Reshaping a minibinder against an Aeromonas periplasmic protein

The target was a substrate-binding periplasmic protein from Aeromonas, possibly a single domain of it.

Target sequence: VARLLSNLESGECDLTPLLSYSPERARHFRYIDPHLLLLRPVLVVLGPSRLHSVQRQEDLYGTTIGWSSQAIVPPLLQHPQIHIDTLSQLSWEHGNMQKLLRGRIDAALFSNDISANHFRAKLPAATRLIYLPVTPLQVHIVLTKSLGDANPELVQRMRQVVERVPLASLVESTPRLWGR

The site combined an extended loop, running from the target's Glu12 to Ser20, with a largely hydrophobic surface on nearby helices and strands. A 64-residue minibinder laid a helix across that surface, a strand along the loop and its tail near the target's Leu39.

Starting binder: MSKKNLTFEERVAEAALELLKRIFEDLFGSPVIVEDDEESDFVEIKPAPNPGKTVKVSKDYNFG

Every structure and binding outcome here came from computation, not experiment. Each round altered the best design so far, called the template.

1. E14Q and L27Y: predicted binding improved over the starting design. On the binder's helix, Tyr27 kept the leucine's contact with target Leu154 and added a hydrogen bond to target Asn151. Gln14 rested against target Trp178, as the glutamate had. Tyrosine's pairing of ring and hydroxyl plausibly suited this partly polar spot, though the changes were not tested separately. Both entered the template.

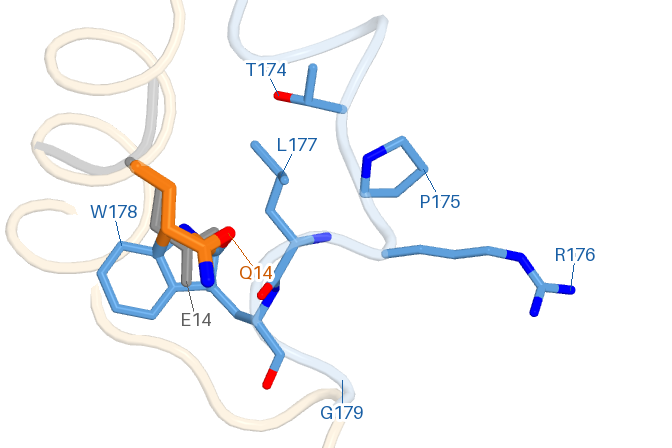
E14Q near target Trp178, with the old side chain in gray, the new one in orange and target residues in blue. The close-ups each come from a single predicted structure, whose polar contacts are dashed; the text follows the consensus of the predictions, so the two can differ.

2. Built into the template, F8I and D26E preserved predicted binding. Binder Phe8, early in the helix, had leaned on target Asn112 and Ile114, whereas isoleucine only grazed Asn112. The longer Glu26 kept the salt bridge to target Arg157 and reached Arg164 too. A loss may have offset a gain, or neither mattered much. The template stayed.

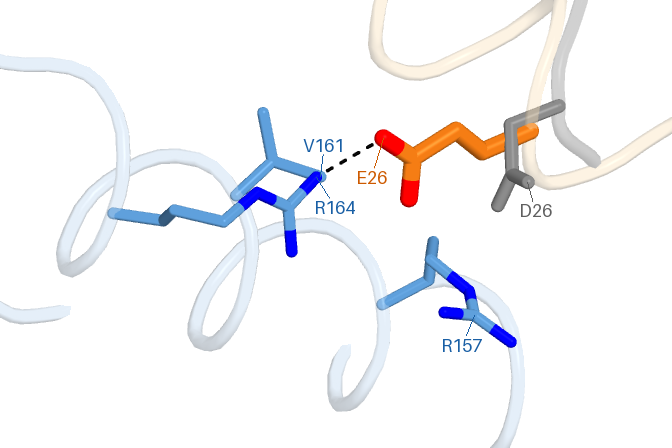
D26E with target Arg157, Val161 and Arg164.

3. Predicted affinity after Y27L and F63Y turned out lower. Restoring leucine at binder position 27 removed the hydrogen bond to target Asn151. In the tail, Tyr63 still met target Leu18, Leu39 and Val139 but lost Leu37. A hydroxyl may have been unwelcome among these greasy side chains, although the reversion alone could explain the decline. Neither was kept.

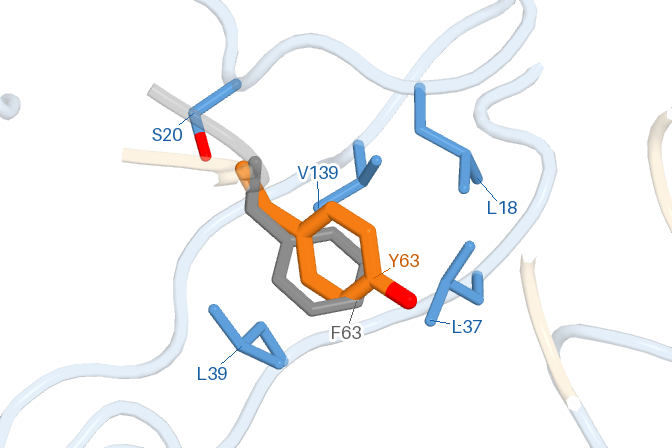
F63Y among target Leu18, Leu37, Leu39 and Val139.

4. With L19M and K56E, modelled binding went down, and both were dropped. Met19 in the binder's helix traded target Val165 for Leu167 within the same hydrophobic patch. On the strand, Glu56 retained the lysine's backbone hydrogen bonds to target Asp14 and Leu15. It also put a negative charge near target Glu12 and Asp14, so repulsion was one possible cause.

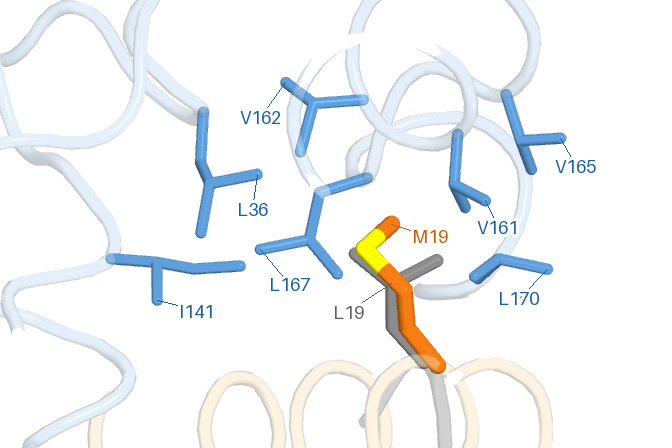
L19M with target Leu36, Val161, Val165, Leu167 and Leu170.

5. The predicted effect of F42N and N62S was favorable. Phe42, on another binder strand, had lain against target Asn7, Glu12 and Cys13. Asparagine kept the Cys13 contact and hydrogen-bonded to the Glu12 backbone, perhaps a better match for this polar edge. Ser62 in the tail only brushed target Val1, like its predecessor. The contacts pointed toward position 42 without isolating it, and both changes joined the template.

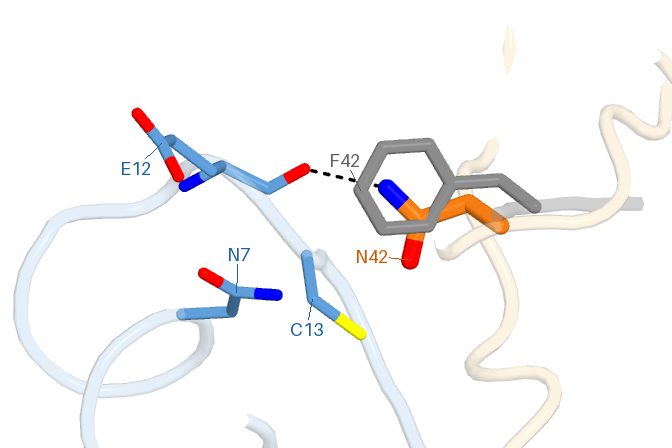
F42N beside target Asn7, Glu12 and Cys13.

6. Between the template and a variant with N5D and F8Y, the predictions favored neither. Binder Tyr8 added a hydrogen bond to target Asn112 and still touched Ile114 and Ser115, but lost Val171. Loop residue 5 remained at the fringe, skimming target His118 and now Lys122. The new hydrogen bond brought no evident net gain, and the template stood.

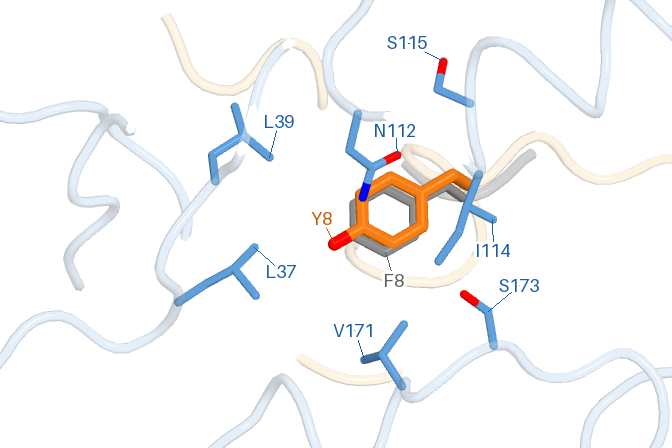
F8Y with target Asn112, Ile114, Ser115 and Val171.

7. T7S and V12L: predicted binding deteriorated. Just ahead of the binder's helix, serine gave up threonine's contact with target His118. Within the helix, Leu12 met target Leu37 and Leu167 in place of valine's partners, Leu18 and Val171. The longer side chain may have seated the helix less well, or the missing threonine methyl may have mattered. Both were discarded.

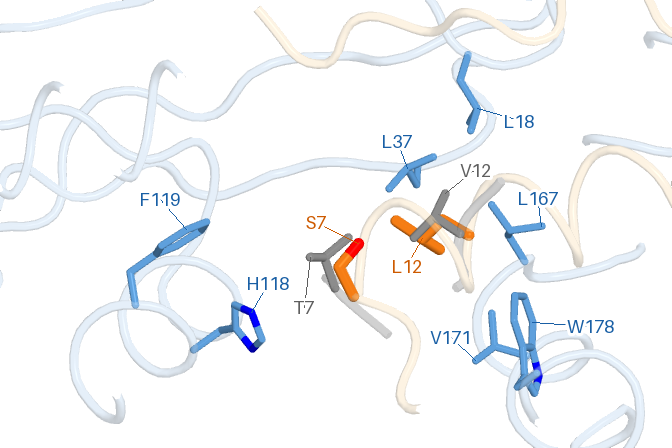
V12L and T7S with target Leu18, Leu37, His118, Leu167 and Val171.

8. Introduced together, A16Y and V57F sharply loosened predicted binding. Binder Ala16 had sat against target Pro17 and Leu18, but tyrosine reached instead to Leu36, Leu167 and Leu170. Phe57 on the strand kept valine's partners, target Leu15 and Pro17. Two large rings where small residues had flanked the same proline probably crowded the interface. The template was retained.

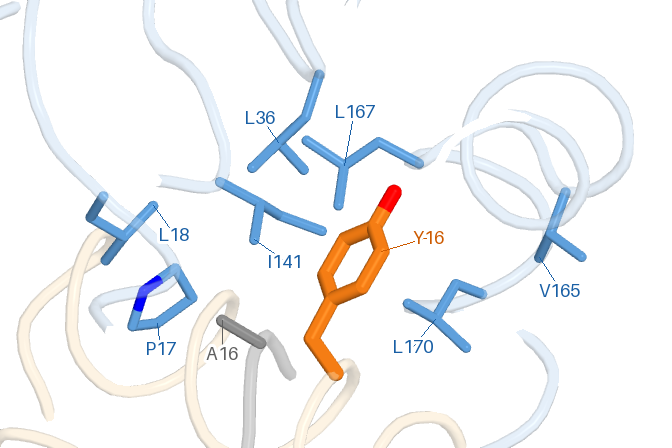
A16Y with target Pro17, Leu18, Leu36, Leu167 and Leu170.

9. Computed affinity following T7V and F8W was essentially unchanged. Binder Val7 touched target Phe119 instead of His118. Trp8 held on to target Asn112 and Ile114 and gained Leu39, while losing Ser115 and Val171. This region apparently had room for a larger ring but offered no clear reward, so neither change was adopted.

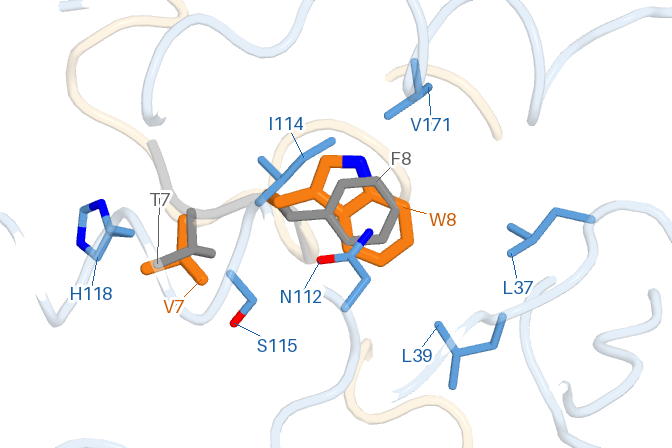
F8W and T7V with target Leu39, Asn112, Ile114 and His118.

10. With A15G and I23L in the binder's helix, predicted binding stayed put, as did the template. Glycine lost alanine's contact with target Leu167 and only grazed Leu170 and Ser173. Leu23 met target Met158 and Val161 just as isoleucine had, suggesting that hydrophobic bulk mattered more there than the exact branching.

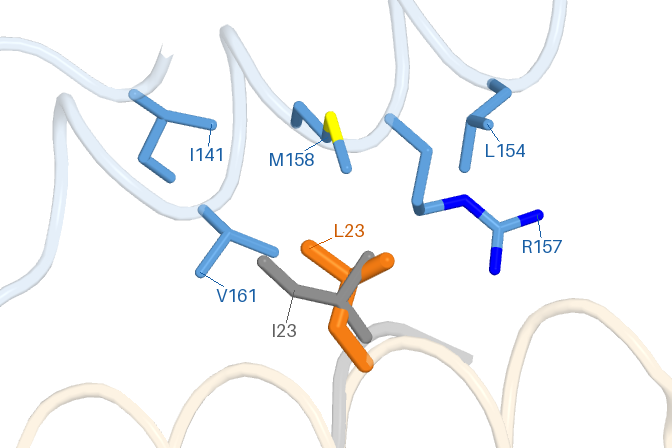
I23L with target Met158 and Val161.

11. R11Q and K56A had an unfavorable effect on predicted binding and were set aside. Arg11 in the binder's helix had only skimmed target Val171, and glutamine found no lasting partner. Ala56 preserved the strand's backbone hydrogen bonds. These contacts explained little, but each change removed a positive charge, and Lys56 may have complemented the nearby acidic target residues.

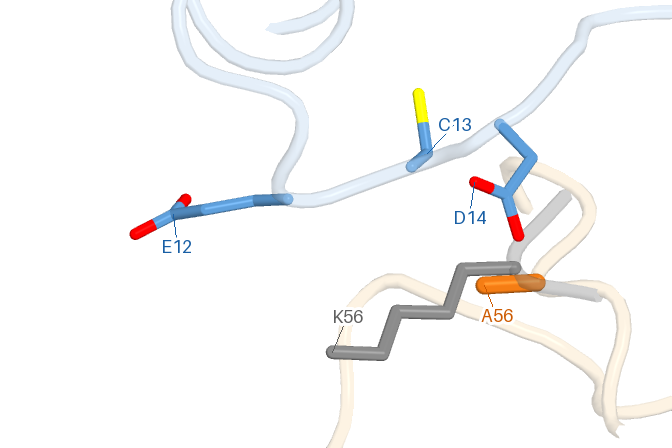
K56A beside target Glu12, Cys13 and Asp14.

12. Of the template and a variant with F8H and K56N, the better predicted binder was the template. The smaller, more polar His8 kept only a glancing contact with target Asn112, while Asn56 left the strand pairing intact. Isoleucine had shed similar contacts at position 8 without a net penalty, so suspicion fell on losing binder Lys56, though it was never replaced alone.

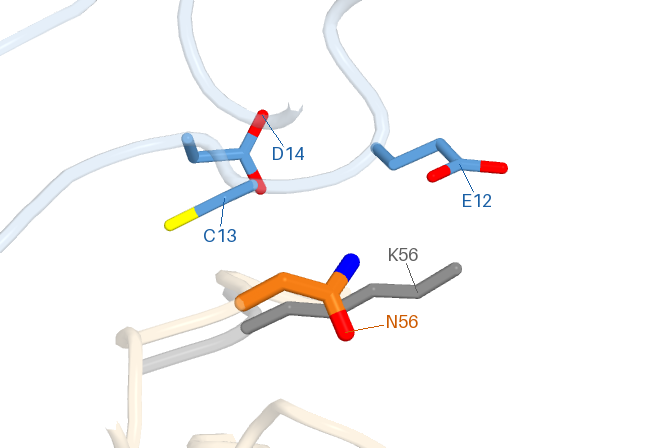
K56N beside target Glu12, Cys13 and Asp14.

13. A15K and F24L: modelled binding weakened, and the template stayed. In the binder's helix, Phe24 had spanned target Leu15, Leu154 and Met158, whereas leucine hardly reached Leu154. Lys15 brought a charge toward hydrophobic target Leu167 and loosened that contact. An underfilled patch, a poorly placed charge or both could have been responsible.

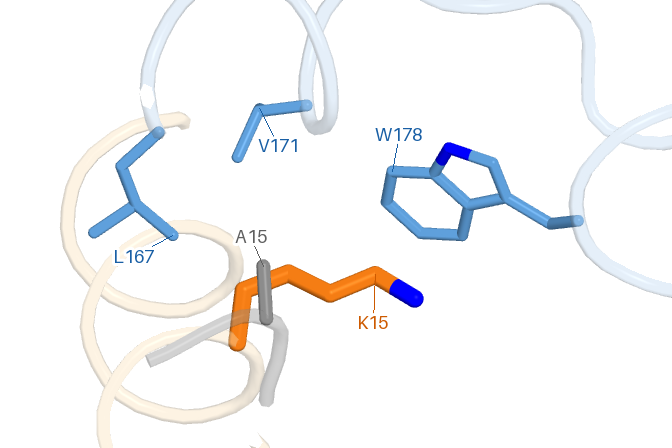
A15K near target Leu167, Val171 and Trp178.

14. Added to the template, N5S and S62I reduced predicted binding. Binder Ser5 lost a marginal contact with target His118. Ile62 gained considerably, touching target Val1, Leu4, Leu5 and Leu19 and pairing with the Leu18 backbone. However, its neighbors Asp60 and Phe63 lost hydrogen bonds to the backbone of target Val1 and Ser20, respectively. The extra bulk may have displaced the tail, and the pair was dropped.

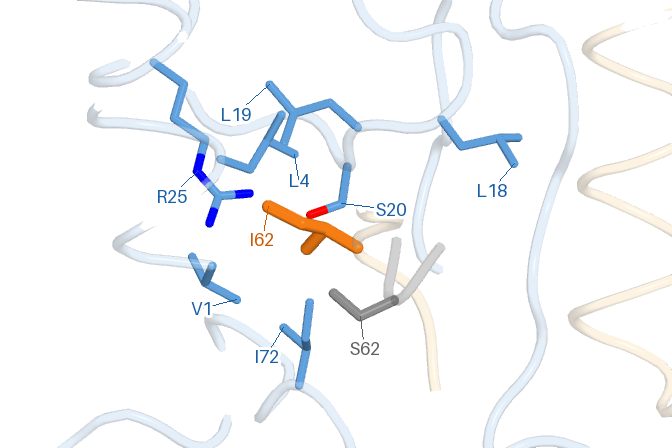
S62I with target Val1, Leu4, Leu18, Leu19 and Ser20.

15. Predicted affinity after N5T and A15F came out about the same. Binder Thr5 skimmed target His118 much as asparagine had. Phe15 exchanged target Leu167 for Val165 and Leu170, staying on hydrophobic ground. Since glycine had also been tolerated, size seemed to matter little at this helix position. The template was unchanged.

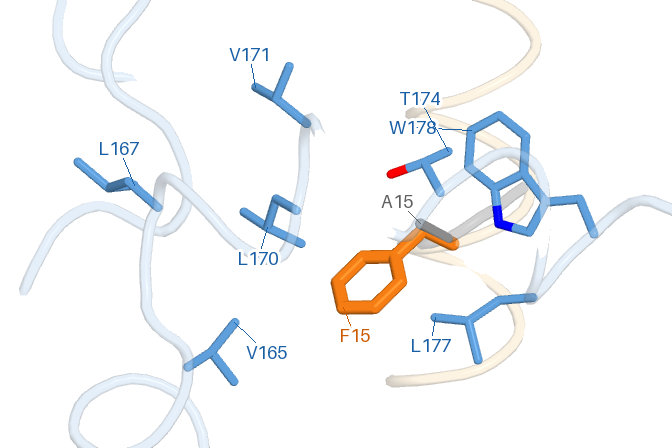
A15F with target Val165, Leu167 and Leu170.

16. With Y27D and F63R, predicted binding fell steeply. Binder Asp27 formed a salt bridge with target Arg157 but lost the hydrogen bond to Asn151. Arg63 bridged to target Glu93, abandoning phenylalanine's contacts with Leu18, Leu37, Leu39 and Val139 and its backbone bonds to Ser20. The new charge pairs apparently could not repay the lost hydrophobic burial and hydrogen bonds. Neither change was kept.

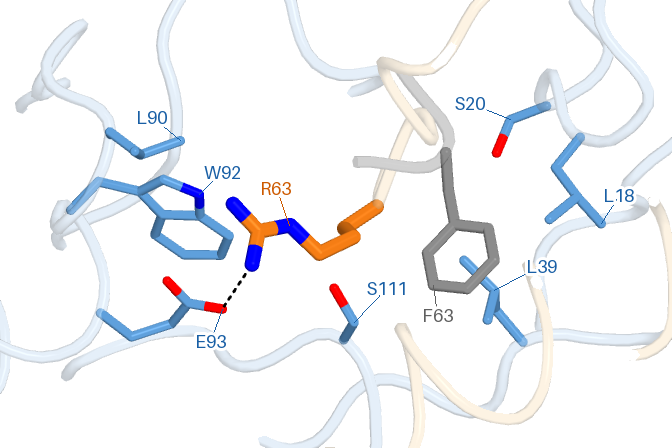
F63R with target Leu18, Ser20, Leu39, Glu93 and Ser111.

17. The computed effect of L20I and V55I was neutral. In the binder's helix, Ile20 kept target Leu15 and Pro17 and added Ile141. On the strand, Ile55 only brushed target Asp14 and Leu15, where valine had rested firmly on Leu15. These conservative swaps left the chemistry much as it was, and the template held.

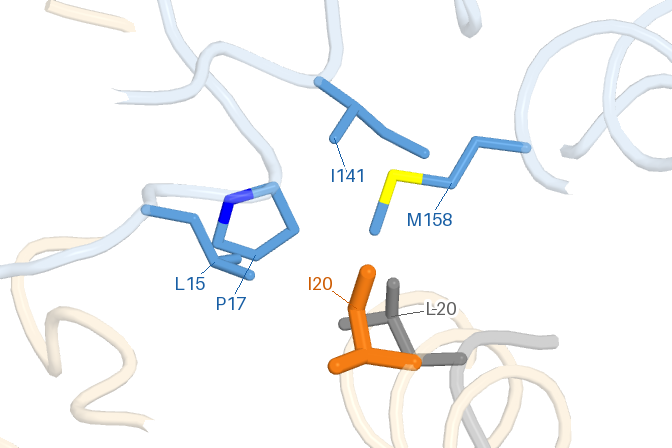
L20I with target Leu15, Pro17, Ile141 and Met158.

The best design overall was the round 5 template, carrying E14Q, L27Y, F42N and N62S. It was predicted to bind better than the starting design, and its interface was modelled with confidence.

Final binder: MSKKNLTFEERVAQAALELLKRIFEDYFGSPVIVEDDEESDNVEIKPAPNPGKTVKVSKDYSFG

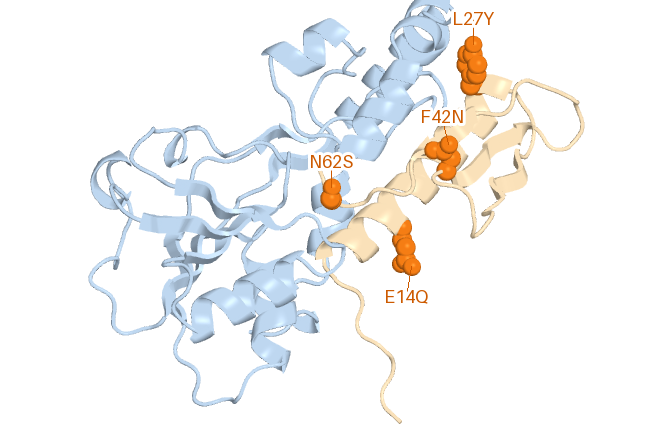
The final complex, with the target in pale blue, the binder in pale orange and side chains that differ from the start as orange spheres.

For this target, the predictions favored a hydrophobic helix face, a strand paired with the target's loop and an anchored tail. Because changes came in pairs, individual preferences remained inferences. On the binder's helix, the favored pattern was compact Val12 and Ala16 against target Leu18, aliphatic residues at 19, 20 and 23, and Phe24 spanning target Leu15, Leu154 and Met158. Binder positions 8 and 15 were more forgiving, accepting uncharged residues of varied size.

Binder residues 56 and 58 supplied backbone hydrogen bonds to the target's loop, with lysine preferred at 56 and valine at 57. The tail did best with a small residue at 62 and Phe63 against target Leu18, Leu37, Leu39 and Val139. At the edges, the favored design offered polar partners: an acid at 26 for target Arg157, Tyr27 for target Asn151 and Asn42 for the target's Glu12 backbone.

The predictions argued most strongly against large rings at binder positions 16 and 57 together, and against replacing the aromatics at 27 and 63 with charges. Designs that shrank Phe24 or gave up Lys56 also fared worse, and extra contacts alone were no guarantee of better predicted binding.